Student: A leucine on one of the target's loops stands out, with binder side chains gathered around it. The target is Group-specific protein from Bacillus, and the design is a 64-residue minibinder.

Target: MGTEMKINRYKGTVRDSSSPVLIEKSEQILVQNGQNQYLSMNMEYNKFDIRTIHVTNDKDIESIISIFDKKQNGLQIYKSNQEKKTYDILAIPCEDKDTTSAAHVFIENKGNEPALFTIIIKAVSLQ

Starting binder: QLYLSDEEFKNMALIFEFNGVDSSEAEELWNRGEYKAAQELALKLAKEKGFPEYFLRFIRRYLQ

Computed backbone of the complex, before any changes:
Amino acid sequence: MGTEMKINRYKGTVRDSSSPVLIEKSEQILVQNGQNQYLSMNMEYNKFDIRTIHVTNDKDIESIISIFDKKQNGLQIYKSNQEKKTYDILAIPCEDKDTTSAAHVFIENKGNEPALFTIIIKAVSLQ
Amino acid sequence: QLYLSDEEFKNMALIFEFNGVDSSEAEELWNRGEYKAAQELALKLAKEKGFPEYFLRFIRRYLQ
């Protein structure tokens, strides 16, 4: 049976309710053909667990999307080699005293025309 | 919970794959039901490849 995927709209609340703070961030960026672009998607918490990554583009072109826990020398926590929509639940705890509050997204447009990319990340705060 | 869940282990294996690290030996142990051994091997591999401490803590949550 499917797991409940409801988004809890509470933010910044510390409760003993077993209702974690749900985070949803959405960004769009135009990426020229053959170019790479970077997005910092601020999750507003320095400890978060990414649950869903949704990536699309308006031209249905080939692309590589990579997400890292740091802009430099980071652990890659997501990779997509196709532009098609993918809904993956990826529960990777980024639990550290020095963890960034952002997901660092790199977008490679492998196609022959500019495309508008949409990246949606749903996560939970780890406190 | 005595070891990672199947979902947690699969997500761990995806992270190895994304970072170009072959975790197939740990995955074989897991598929045979040798869960603790699989996690110990994965932890050793992550340490050798210099993965961040929060990832190491994730792998070893139930080891001891």

Tutor: That is target L75, met by binder I15, N19, F51, P52 and F55. All structures and outcomes here come from prediction, with nothing measured. Each variant is made from the running best and compared with it.

Student: What's the likely effect of N11E+F51V?

Tutor: Likely a large loss in binding. Binder N11 lies against target L90, and F51 against target L75. The variant has no reliable predicted placement, and neither replacement can be blamed alone.

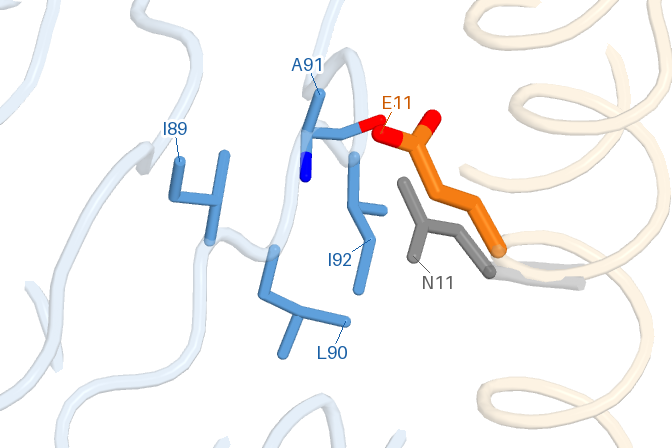
N11E overlaid on the earlier pose near target I89, L90, A91 and I92, with the old side chain gray, the new orange and target residues blue. Only one of the repeated predictions is pictured each time, with dashes for its possible hydrogen bonds; the text goes by what most predictions agree on, which may be fewer bonds.

Student: Would F18A+L45I leave binding unaffected?

Tutor: No, predicted binding rises, making this the running best. In helix 1, F18 spans target Q76 through K79, while alanine reaches only Q76. Position 45, in helix 3, makes no lasting target contact either way. The contacts don't explain the gain.

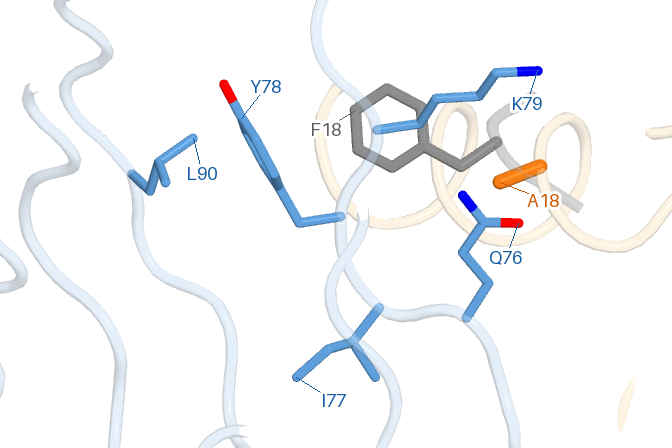
F18A beside target Q76 through K79 and L90.

Student: Does P52K+R57Y make the binder stickier?

Tutor: No, it is predicted to be far less sticky. The pair removes a loop proline touching target L75 and a helix 4 salt bridge to target E95. Either could matter, and the new contacts are uncertain.

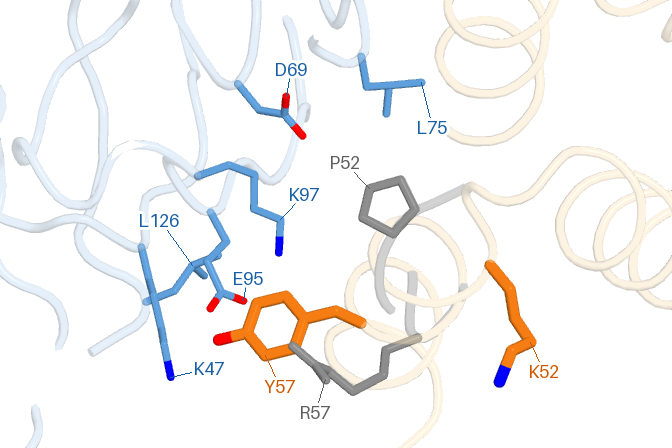
P52K+R57Y overlaid on the earlier pose, with target residues including L75 and E95.

Student: Judge E7K+N11D: does binding drop?

Tutor: Yes, sharply, in the prediction. Binder position 7 only grazes target I89 either way. Position 11 trades target I92 for L90, and binder N19 loses target L75. Both replacements alter charge on helix 1, but their effects can't be separated.

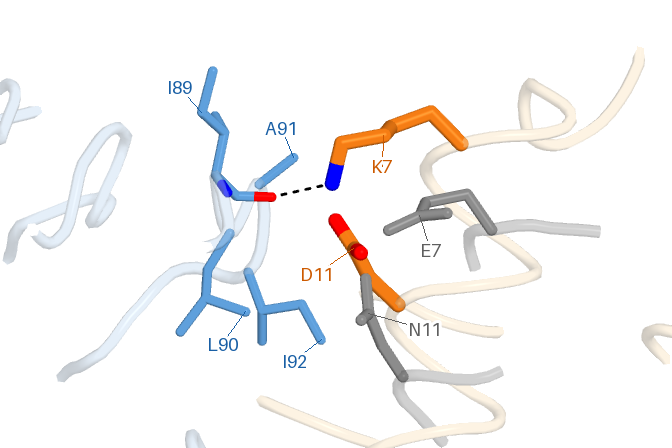
E7K+N11D beside target I89 through I92.

Student: Following F51L, how does the binder compare with the running best?

Tutor: It is predicted to bind far worse, with no dependable docking position. Leucine keeps this loop position hydrophobic, so the contact with target L75 may depend on phenylalanine's size or flat ring.

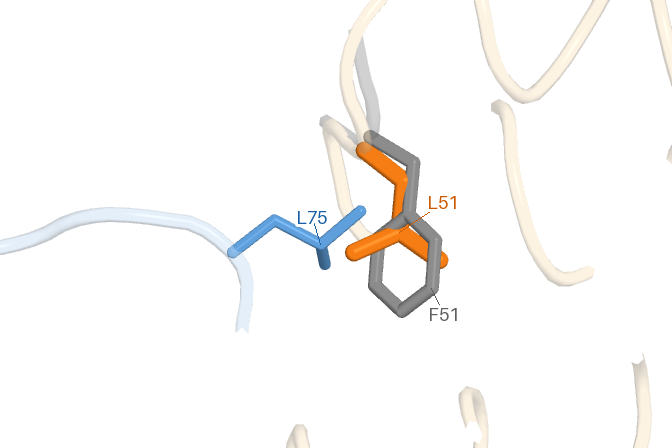
F51L overlaid on the earlier pose beside target L75.

Student: In what direction, if any, would F58M move binding?

Tutor: Steeply downward, as modelled. In helix 4, F58 rests on target P93, whereas methionine meets target L90. The binder shifts, its N11 losing target I92 and its Y54 losing target C94 and E95. The ring may help position this particular design.

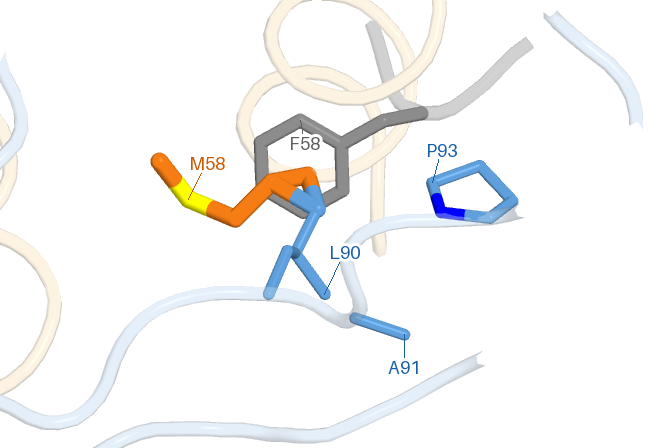
F58M with target L90, A91 and P93.

Student: What's the likely effect of A18Y?

Tutor: Likely a gain in binding, and it joins L45I in the running best. Alanine touches only target Q76, while tyrosine lies along Q76, I77, Y78 and K79 and hydrogen-bonds to the K79 backbone. Broad packing combined with that polar anchor plausibly explains the gain.

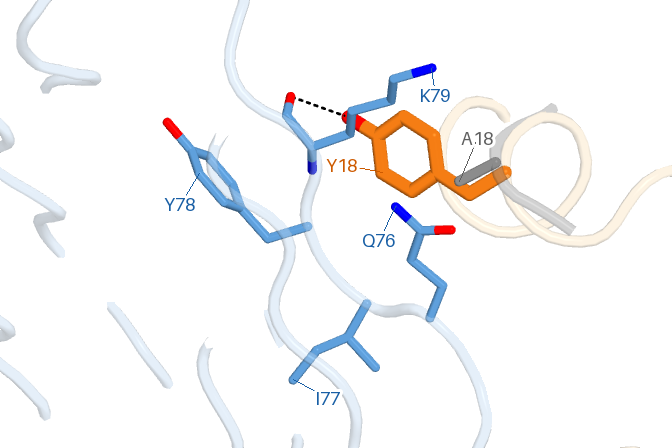
A18Y beside target Q76 through K79.

Student: Is it true that Y18M+F58Y would leave binding unaffected?

Tutor: No, computed binding falls a long way. M18 covers the same target stretch but lacks the bond to K79. Y58 keeps target P93 and adds I92, bringing a hydroxyl toward nonpolar side chains. Either change might be responsible.

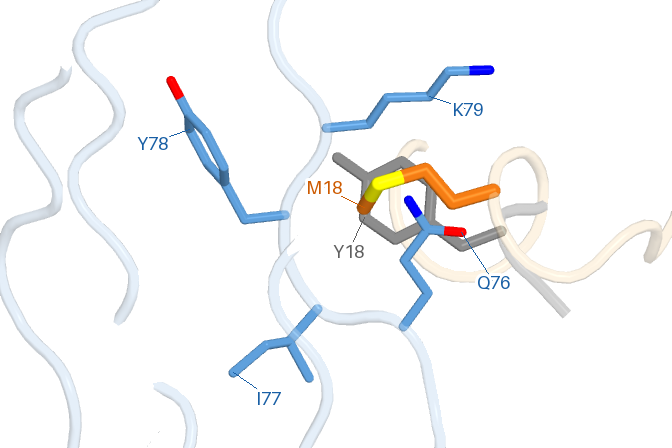
Y18M beside target Q76 through K79.

Student: Does I15K make the binder stickier?

Tutor: No, much less sticky by prediction, with no clear placement. In helix 1, I15 nestles against target L75 and I77, a greasy patch that probably can't compensate for burying lysine's charge.

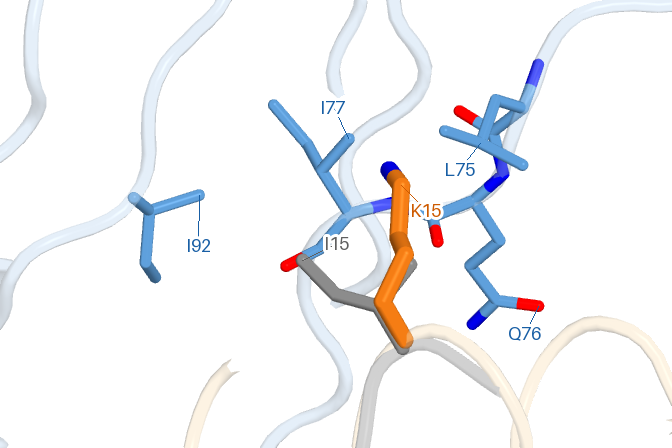
I15K overlaid on the earlier pose near target L75, Q76, I77 and I92.

Student: Judge P52M: does binding drop?

Tutor: Yes, a large drop is predicted. Methionine loses proline's contact with target L75, and the binder moves. Its Y54 leaves target P93, C94 and E95 for L75, while its E53 pairs with target K97 but nears the like-charged E95. Proline's rigidity may keep the loop in shape.

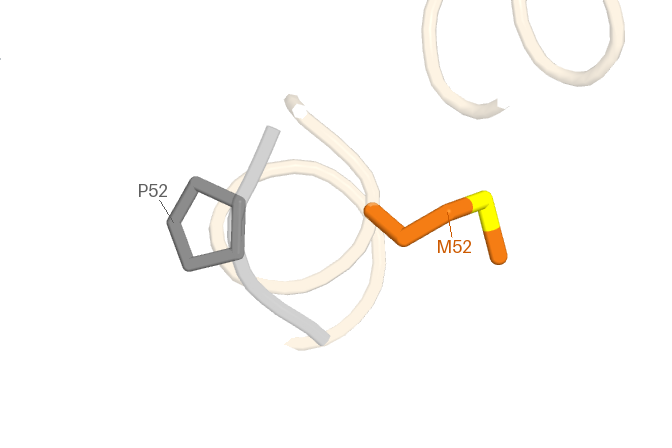
P52M, with the old binder overlaid on the new pose.

Student: How does Y54V compare with the running best?

Tutor: Its expected binding is far worse. In helix 4, Y54 hydrogen-bonds to target D69 and lies against D69, P93, C94 and E95. Valine keeps only P93 and E95, presumably for want of reach and a hydroxyl.

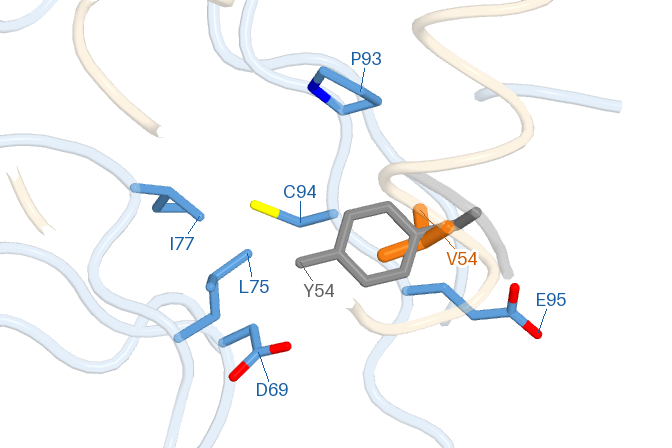
Y54V with target residues including D69, P93, C94 and E95.

Student: Which way, if any, would N19H+F55S move binding?

Tutor: Far downward in the prediction, leaving the placement uncertain. Both original side chains touch target L75, and N19 also contacts target Q76 and hydrogen-bonds to its backbone. Histidine might disturb that bond, or serine might give up useful hydrophobic bulk.

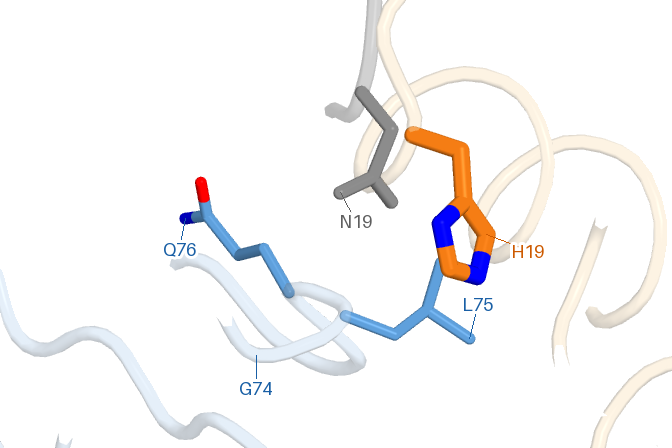
N19H overlaid on the earlier pose near target G74, L75 and Q76.

Student: What's the likely effect of I15F+Y18V?

Tutor: Likely a heavy loss, with no trustworthy arrangement to inspect. Phenylalanine may crowd target L75 and I77, and valine can't supply tyrosine's bond to target K79. Their shares are unknown.

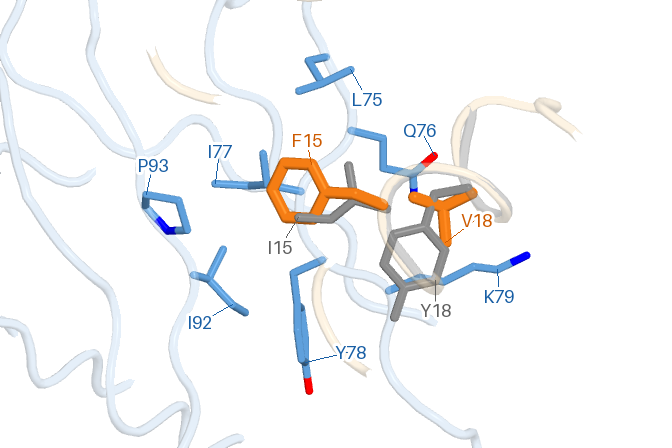
I15F+Y18V overlaid on the earlier pose near target L75 through K79, I92 and P93.

Student: Would E7I leave binding unaffected?

Tutor: No, modelled binding rises, and the running best now carries E7I too. In helix 1, glutamate touches target L90, while isoleucine meets both I89 and L90, probably a better match for those nonpolar residues. Binder N11 also gains target A91, although binder F55 loses target L75 and binder R57 nears the positive target K47.

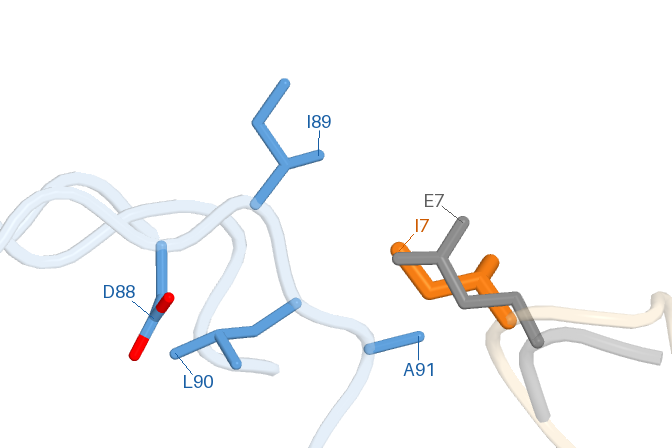
E7I beside target D88, I89, L90 and A91.

Student: Judge E8G: does binding drop?

Tutor: Yes, predicted binding drops. Binder E8 leans on target A91, which glycine scarcely reaches, and binder I7 loses target I89. Glycine's flexibility may also loosen helix 1.

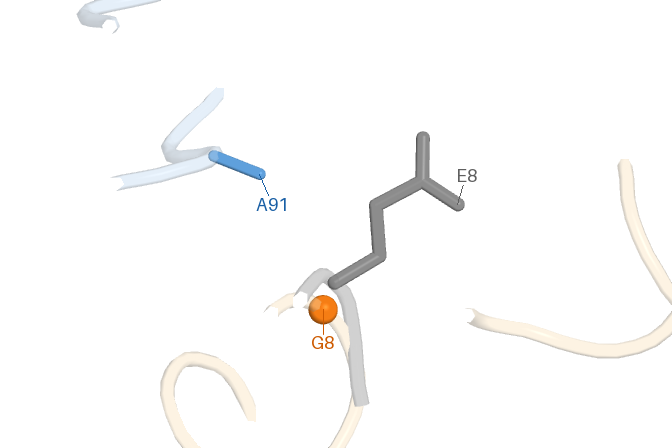
E8G beside target A91.

Student: Following Y54R, how does the binder compare?

Tutor: It is computed to bind far worse. Arginine forms a salt bridge with target D69 but approaches the positive K70 and abandons tyrosine's packing against P93, C94, E95 and K97. The binder shifts, losing helix 1 contacts with target I89 and A91. A charge pair apparently can't substitute for the ring's fit.

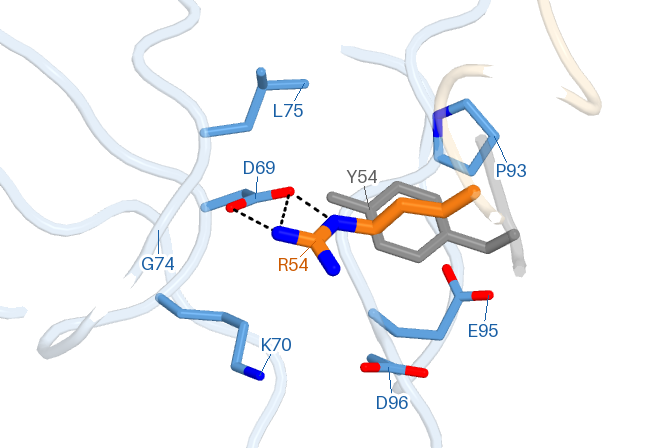
Y54R with target residues including D69, K70, P93 and E95.

Student: In what direction, if any, would P52V move binding?

Tutor: Strongly downward, as modelled. Like methionine, valine loses target L75 and the binder repositions. Binder Y54 leaves target D69, which pairs with binder R57 instead, and binder N11 loses its hydrogen bond to target A91. This again suggests that proline's backbone geometry matters.

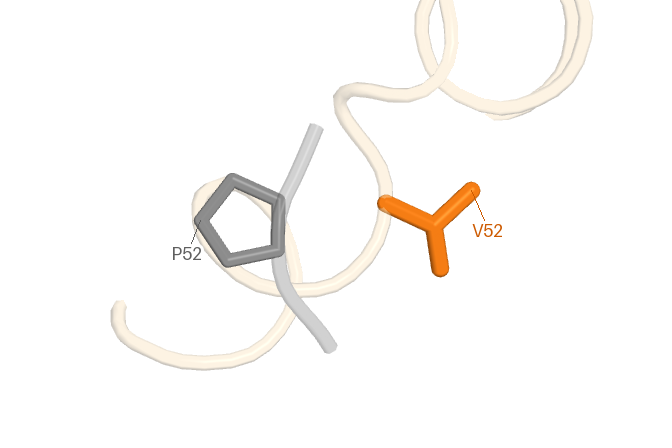
P52V, with the old binder overlaid on the new pose.

Student: What's the likely effect of F58M on the current running best?

Tutor: Likely no real change, so F58 stays. This time methionine keeps the contact with target P93. The binder has since acquired Y18 and I7, which may hold it steadily enough to tolerate a previously costly replacement.

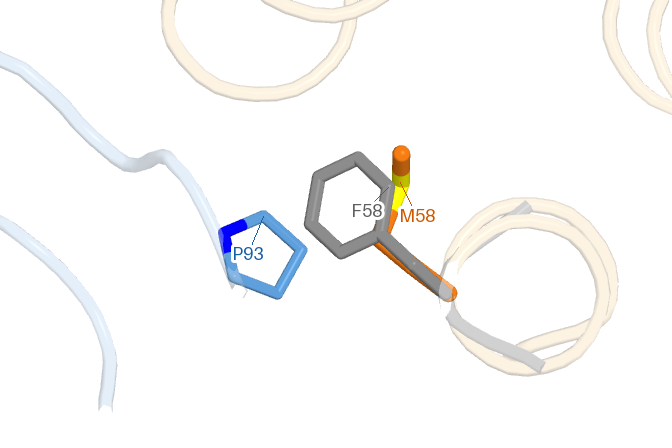
F58M beside target P93, with the old binder overlaid on the new pose.

Student: Would N11F leave binding unaffected?

Tutor: No, predicted binding falls greatly. N11 fits against target L90, A91 and I92 and hydrogen-bonds to the A91 backbone. Phenylalanine keeps only the packing against A91. The binder shifts, its I7 losing target I89 and its Y18 losing the bond to target K79. The ring is probably too bulky, and it can't make asparagine's bond.

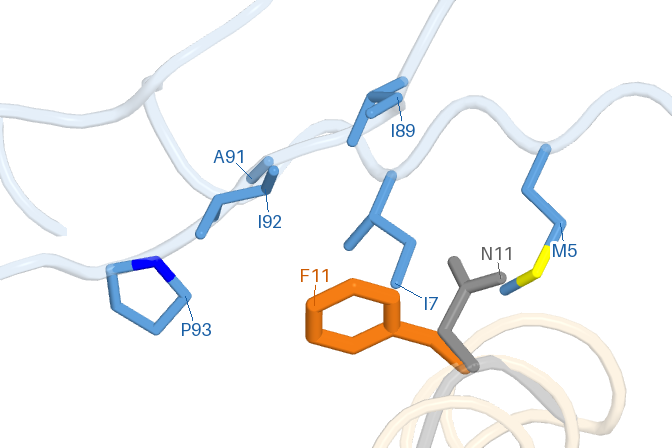
N11F near target residues including I89, A91 and I92, with the old binder overlaid on the new pose.

Student: Which design ranks best overall?

Tutor: The one carrying E7I+F18Y+L45I, predicted to bind far better than the start, with a confidently modelled interface.

Its sequence: QLYLSDIEFKNMALIFEYNGVDSSEAEELWNRGEYKAAQELALKIAKEKGFPEYFLRFIRRYLQ

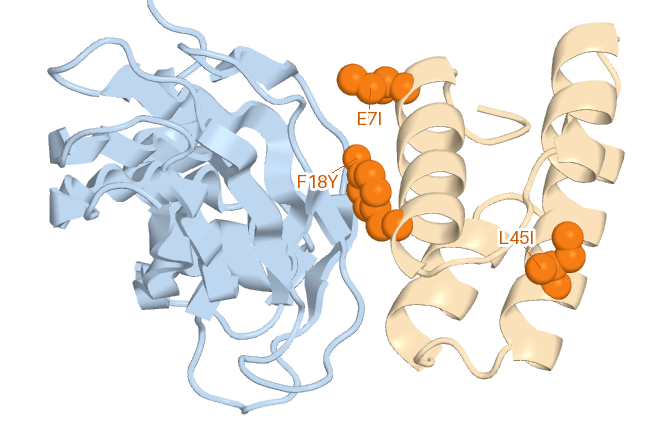
The final complex, with the target pale blue, the binder pale orange and side chains differing from the start as orange spheres.

Student: What does this target want from a binder?

Tutor: The predictions favor nonpolar packing secured by hydrogen bonds. On binder helix 1, that means isoleucine at 7 against target I89 and L90, and at 15 against target L75 and I77. Asparagine at 11 and tyrosine at 18 bond to the target backbone at A91 and K79. Binder N19 does likewise at target Q76, though no variant isolates it.

They also favor binder F51 and P52 around target L75, and tyrosine at 54 reaching from target P93 to D69. At binder 58, phenylalanine is the safer partner for target P93, since tolerance for methionine depends on the rest of the design. On the binder, they disfavor glycine at 8, a bulky ring at 11, lysine at 15, leucine at 51, and giving up the proline at 52 or the tyrosine at 54.